The target is a nuclear transport factor 2 family protein from Bacillaceae.

Target sequence: MKWKTTLGILFTSVFLLAACGNNDKADKSTPKTTEKQTETATSNNTVKTDKPSLKEVKNIPADEKKALLAVTNQYIKAFNEKNLDAYMATISKNPSSFKYEEEKAYTKKVFETMNIIMKPLKIAVIGYKTGNANVYLELKTIVTEKGEHAVRTTRQINTYQKEDGNWKLTSIMAMETK

Starting minibinder sequence: MSSIDALIEKVEKAKERSGSLDFWIVLRELKTYKEWRKREYPELELEVYKEFERLRSIYTDPELLELIDEILDFMRSA

Modelled complex:
Amino acid sequence: MKWKTTLGILFTSVFLLAACGNNDKADKSTPKTTEKQTETATSNNTVKTDKPSLKEVKNIPADEKKALLAVTNQYIKAFNEKNLDAYMATISKNPSSFKYEEEKAYTKKVFETMNIIMKPLKIAVIGYKTGNANVYLELKTIVTEKGEHAVRTTRQINTYQKEDGNWKLTSIMAMETK
Amino acid sequence: MSSIDALIEKVEKAKERSGSLDFWIVLRELKTYKEWRKREYPELELEVYKEFERLRSIYTDPELLELIDEILDFMRSA
């Protein structure tokens, strides 16, 4: 198993953040160097006009929105408490993008080997159809290791499928941090 | 060019040979992409493409990089 690059989607962004904590690269945010050239403020243009759209939907019934926010908050709370049973209770027994037992094993290892706290900055339902929904999470993710803290804003989309009246996590997509 | 199911099978076999978490991550992201296409969430396609580009910039394993390039090629032609 290779931990040097990262692990599970949920934890990949966090692991990368922890990995750079000891490098002294002054990876404070800000820089920009990443977008350095593309930043081309001068191009004025339009560089920003493409349209990735993570807009909260308007057509969701109020009780479904409440339930989706509730399960998402349970997911975050269980993770922060390192409560594996409560965490896995938010997850489908037959997820579409990962195997339930693999997720359980990886999460257990993360709880045993890392100190991670996720603080929600934004939770928004960005897709809704009967029985299936996408929830966007923007998180302040804090990794503590050997007395050092690494902090990043991490983003992900949780896809839920409704099973027997309950929303359960069935897919996760990590997204580019900003 | 292959179907998305053929790509998933190819990545899955590579994951089984490697045992690396990185292959597991790529497999999960690709299965999530398939699910979103099936559910007709077109607004997310760009975000998936960006995520695979990010993973490509992070990983170093040549087999994994080749698989990611195949996924990106599929997405560009789809």

All structures and outcomes here are model predictions, and none comes from an experiment.

## Variant 1: R28L

R28L ranks far worse than the starting design. The binder's R28, on helix 2, lies against target S97 and F98, and with leucine there the model cannot place the binder with confidence. A branched, greasy side chain may fit this partly polar spot poorly, but there are no reliable new contacts to check that against.

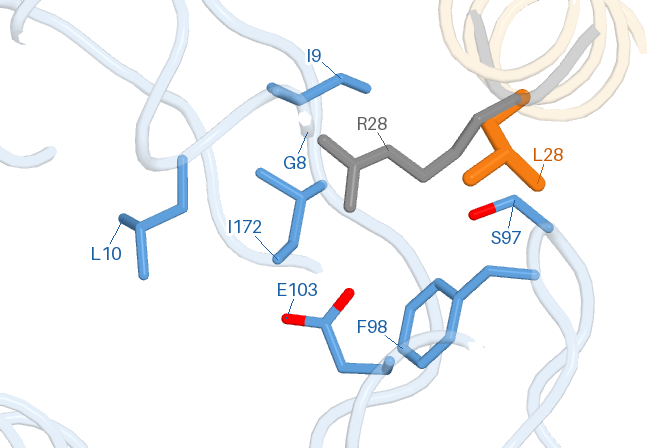
R28L laid onto the earlier pose near target S97, F98 and I172, with the old side chain gray, the new one orange and target residues blue. Throughout, dashed lines are the polar contacts of just the one model drawn; some don't hold up in repeat predictions, and the text doesn't count them.

## Variant 2: E43Q

With E43Q, predicted binding is unchanged. The glutamate on helix 3 only grazes target S53 and I126, and the glutamine rests against S53. The charge seems to matter little at this edge of the interface, and the starting design remains the running best.

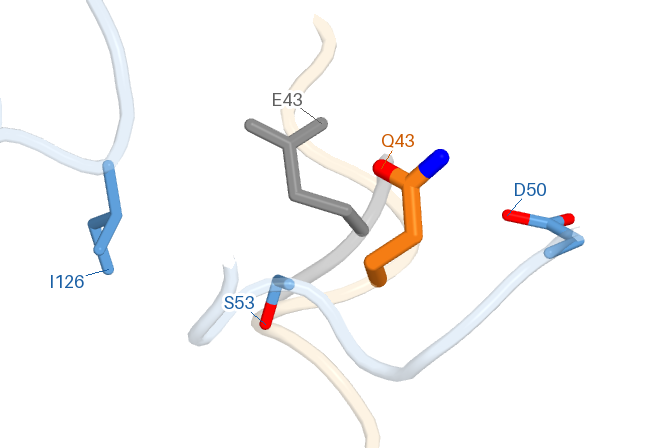
E43Q beside target D50, S53 and I126.

## Variant 3: E51W

E51W scores level with the running best and is not kept. On helix 3, the glutamate touches target M173 and A174. Tryptophan covers both and reaches M175 as the pose shifts, so there is room for a large ring, but the extra coverage brings no predicted gain.

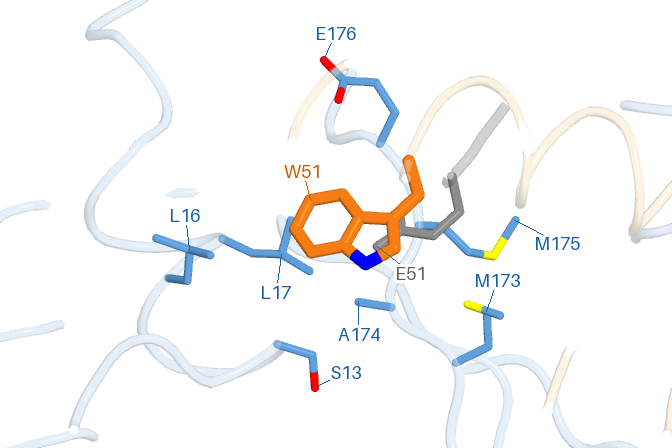
E51W with target M173, A174, M175 and E176.

## Variant 4: I58M

The ranking holds steady with I58M, which is set aside. The isoleucine, late in helix 3, touches target L16, while methionine finds no lasting partner. That hydrophobic contact appears dispensable.

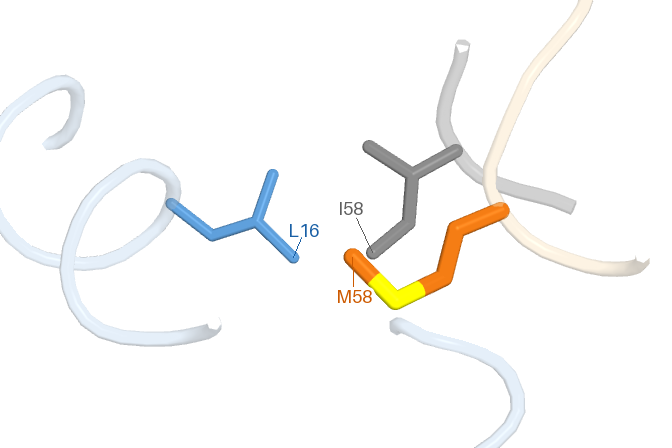
I58M near target L16.

## Variant 5: L46V

L46V leaves predicted binding where it was and is not adopted. Neither side chain at this helix 3 position stays in touch with the target, which probably explains why one aliphatic residue serves as well as the other.

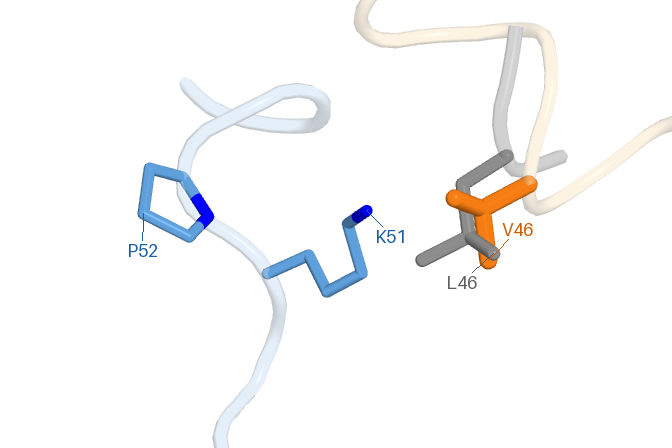
L46V with target K51 and P52.

## Variant 6: W24A/R28Q

W24A/R28Q is predicted to weaken binding, so both mutations are dropped. On helix 2, W24 hydrogen-bonds to target E102 and leans on Y106; alanine does neither, and the binder's L21 also loses Y106. Q28 trades the arginine's contacts with target S97 and F98 for a hydrogen bond to the I172 backbone. A looser hold on the target's helix could explain the decline, but the two mutations cannot be separated.

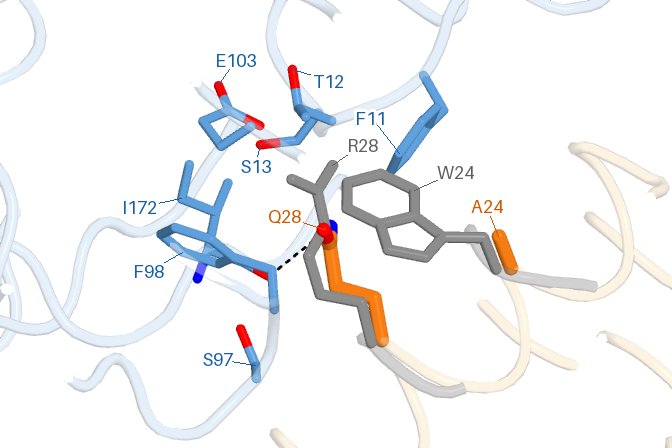
W24A/R28Q with target S97, F98, E103 and I172.

## Variant 7: E29D

E29D ranks better and becomes the running best. Both acids sit on helix 2 against target M173, so the mutation keeps the charge and removes one methylene. Elsewhere, the binder's I25 picks up target S13, and its K15 no longer sits near the like-charged target K99. The shorter side chain may fit more easily against the strand, though the local contacts don't explain the gain.

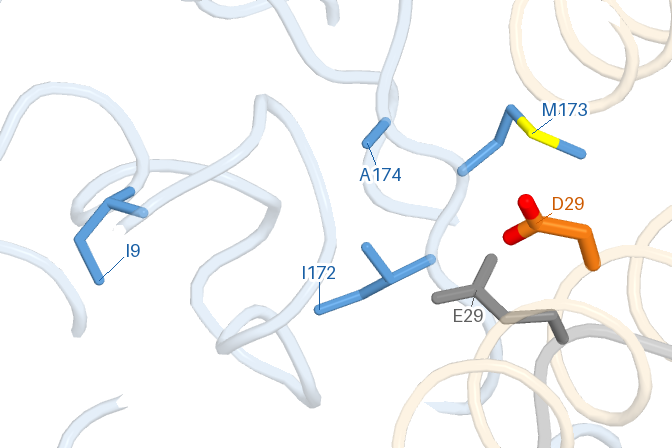
E29D beside target I172, M173 and A174.

## Variant 8: V48A

By the model, V48A is more likely to bind, and it is carried forward alongside D29. Alanine keeps the valine's contact with target M173, and the binder's L44, a turn earlier on helix 3, now reaches target I157. Removing the branched side chain plausibly lets this helix settle closer to the target's sheet.

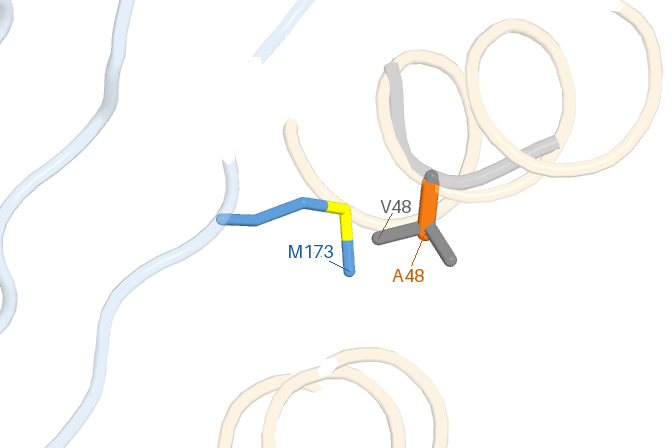
V48A at target M173, with the old binder laid onto the new pose.

## Variant 9: I25K/R39N

I25K/R39N scores above the running best and replaces it. The pose shifts, and where I25 touched target I9 and T12, K25 lies along L16 and L17 and hydrogen-bonds to the A174 backbone. Lysine suits such a spot, with a hydrocarbon stem for the leucines and an amine for a backbone carbonyl.

At the end of helix 2, N39 keeps the backbone hydrogen bond to target K129 but gives up the arginine's contacts with N132 and Q161. The new lysine contacts are an attractive explanation, but this pair alone cannot assign the credit.

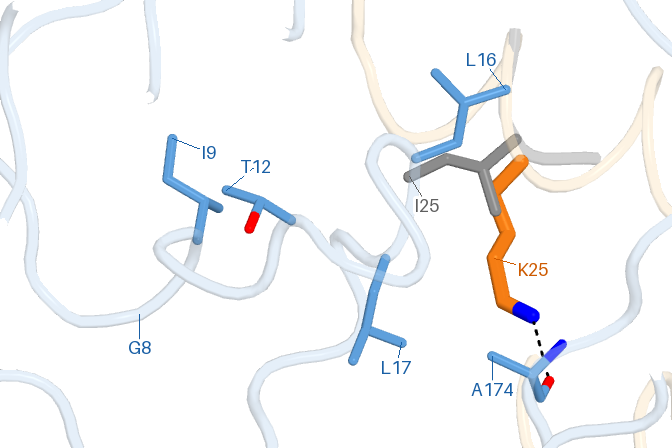
I25K with target I9, T12, L16, L17 and A174.

## Variant 10: I58Y

I58Y makes no real difference to the ranking and is left behind. In the running best, I58 touches target A19; with tyrosine, the pose shifts and that contact goes. As with methionine, losing it has little apparent cost.

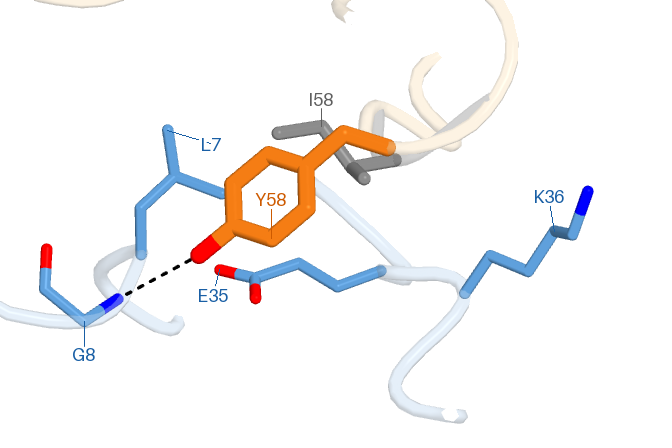
I58Y with target L7, G8, E35 and K36, the old binder laid onto the new pose.

## Variant 11: K25Q

Predicted binding is reduced by K25Q, so the lysine stays. Glutamine holds neither target L16 and L17 nor the A174 backbone. The pose shifts, and the binder also loses the salt bridge from its E12 to target K99 and the backbone bond from its N39 to K129. Because N39 is present in both designs, this supports a contribution from lysine itself, probably through its reach and charge.

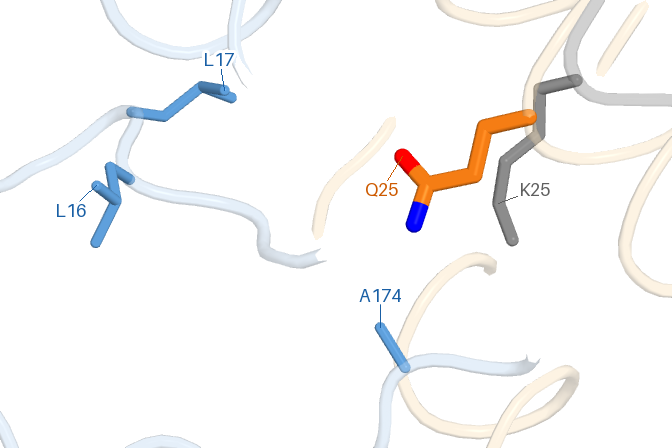
K25Q near target L16, L17 and A174.

## Variant 12: R28A

R28A ranks about even with the running best and is not taken up. By now R28 hydrogen-bonds to the target's V14 backbone and touches V14, F15, S97, F98 and I172, whereas alanine only brushes T12 and S97.

As the pose shifts, the binder's T32 loses its bonds to target S97 and I172, but its W36 gains a hydrogen bond to N134 and its R54 a salt bridge to E176, perhaps in compensation. Arginine is therefore not essential in this background, and the earlier leucine result may reflect poor fit more than the missing charge.

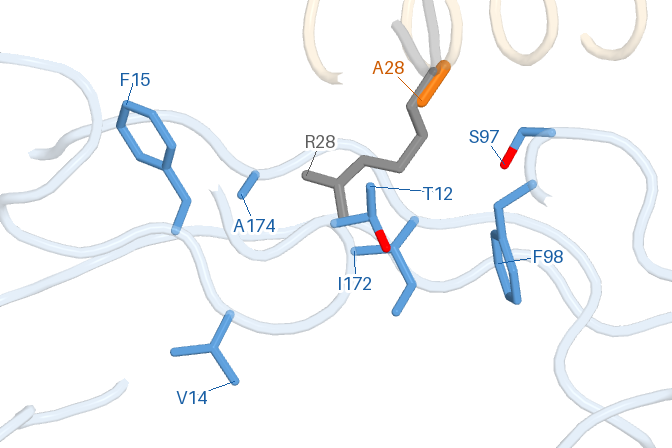
R28A with target T12, V14, F15, S97, F98 and I172.

## Variant 13: E51A

E51A scores below the running best and is discarded. The glutamate spans target M173 and M175 and hydrogen-bonds to the E176 backbone; alanine retains only M173. The binder's K25 also loses its bond to target A174, and its L44 leaves I157. Since tryptophan was tolerated earlier, this position probably needs reach along the strand more than a negative charge.

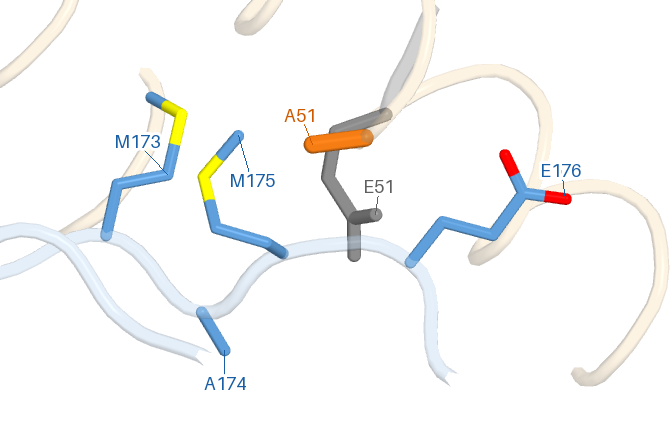
E51A beside target M173, A174, M175 and E176.

## Variant 14: W36M/I58M

The model rates W36M/I58M far less likely to bind, and neither mutation is retained. On helix 2, W36 lies across target I157 and M173 and hydrogen-bonds to T159. Methionine, lacking the broad ring and its NH donor, keeps only M173, while M58 loses target A19. I58M alone was neutral in an earlier background, so the missing tryptophan is the likelier cause.

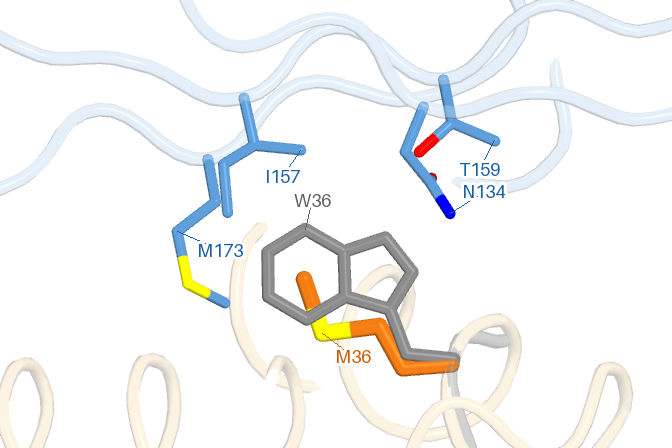
W36M with target N134, I157, T159 and M173.

## Variant 15: L44W/K50R

L44W/K50R is predicted to weaken binding greatly, leaving the running best in place. On helix 3, W44 keeps the leucine's contacts with target N134 and I157 and adds I126, but the binder adopts a different pose. K50 sat near the like-charged target K51, and R50 has no stable partner. The large ring may be too bulky for the original arrangement, although neither mutation is tested alone.

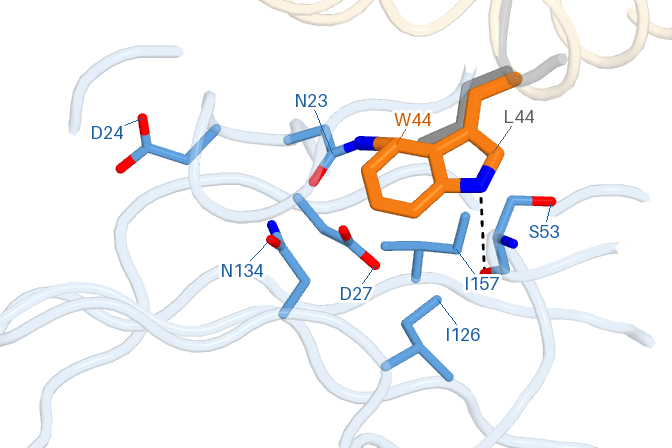
L44W near target I126, N134 and I157, with the old binder laid onto the new pose.

## Variant 16: Y41S/L44E

Y41S/L44E scores on a par with the running best and is not carried forward. In the loop between helices 2 and 3, Y41 rests on target K129 and N134 and hydrogen-bonds to N132; serine only skims N134. E44 keeps the leucine's contacts, adds target I126 and hydrogen-bonds to N134, while the binder's N39 takes over a bond to N132. These polar contacts may offset the lost ring.

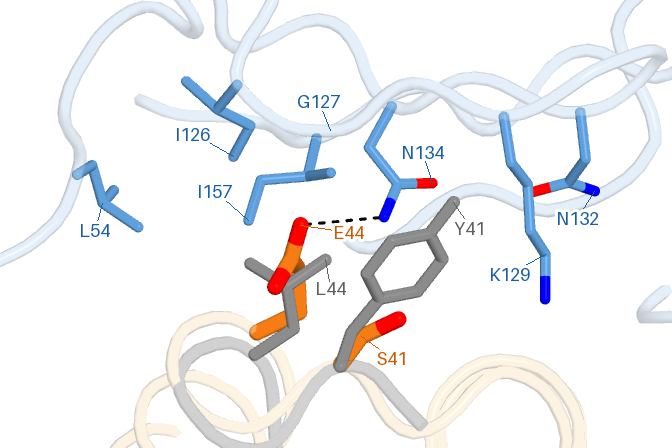
Y41S/L44E with target I126, K129, N132, N134 and I157.

## The overall best design

The best design carries I25K/E29D/R39N/V48A. It ranks far better than the start, and its interface is predicted with confidence.

Final sequence: MSSIDALIEKVEKAKERSGSLDFWKVLRDLKTYKEWRKNEYPELELEAYKEFERLRSIYTDPELLELIDEILDFMRSA

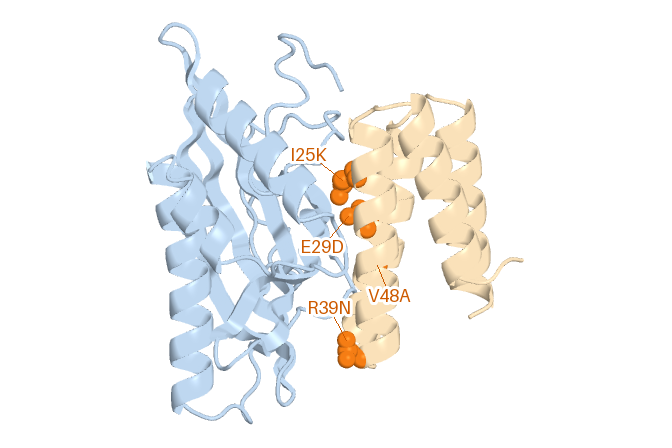
The whole final complex, with the target pale blue, the binder pale orange and the side chains that differ from the start as orange spheres.

## What this target wants

The predictions favor a binder whose helices 2 and 3 gather around target M173 and the neighboring sheet. They point to tryptophan at binder position 36 to cover target I157 and bond to T159, lysine at 25 to reach the A174 backbone, and a long side chain at 51 to extend to M175. At 29 and 48, both against M173, the smaller aspartate and alanine are preferred.

The binder's W24 and K15 engage the target helix around E102, while its T32 and E35 hydrogen-bond near target S97 and S171, although none of these is tested alone. Binder positions 43, 46 and 58 tolerate the substitutions tried, and 28 accepts alanine in the final background.

The predictions argue against leucine at binder position 28, glutamine at 25 and alanine at 51. On the evidence of paired mutations, they also discourage removing either tryptophan or adding one at 44.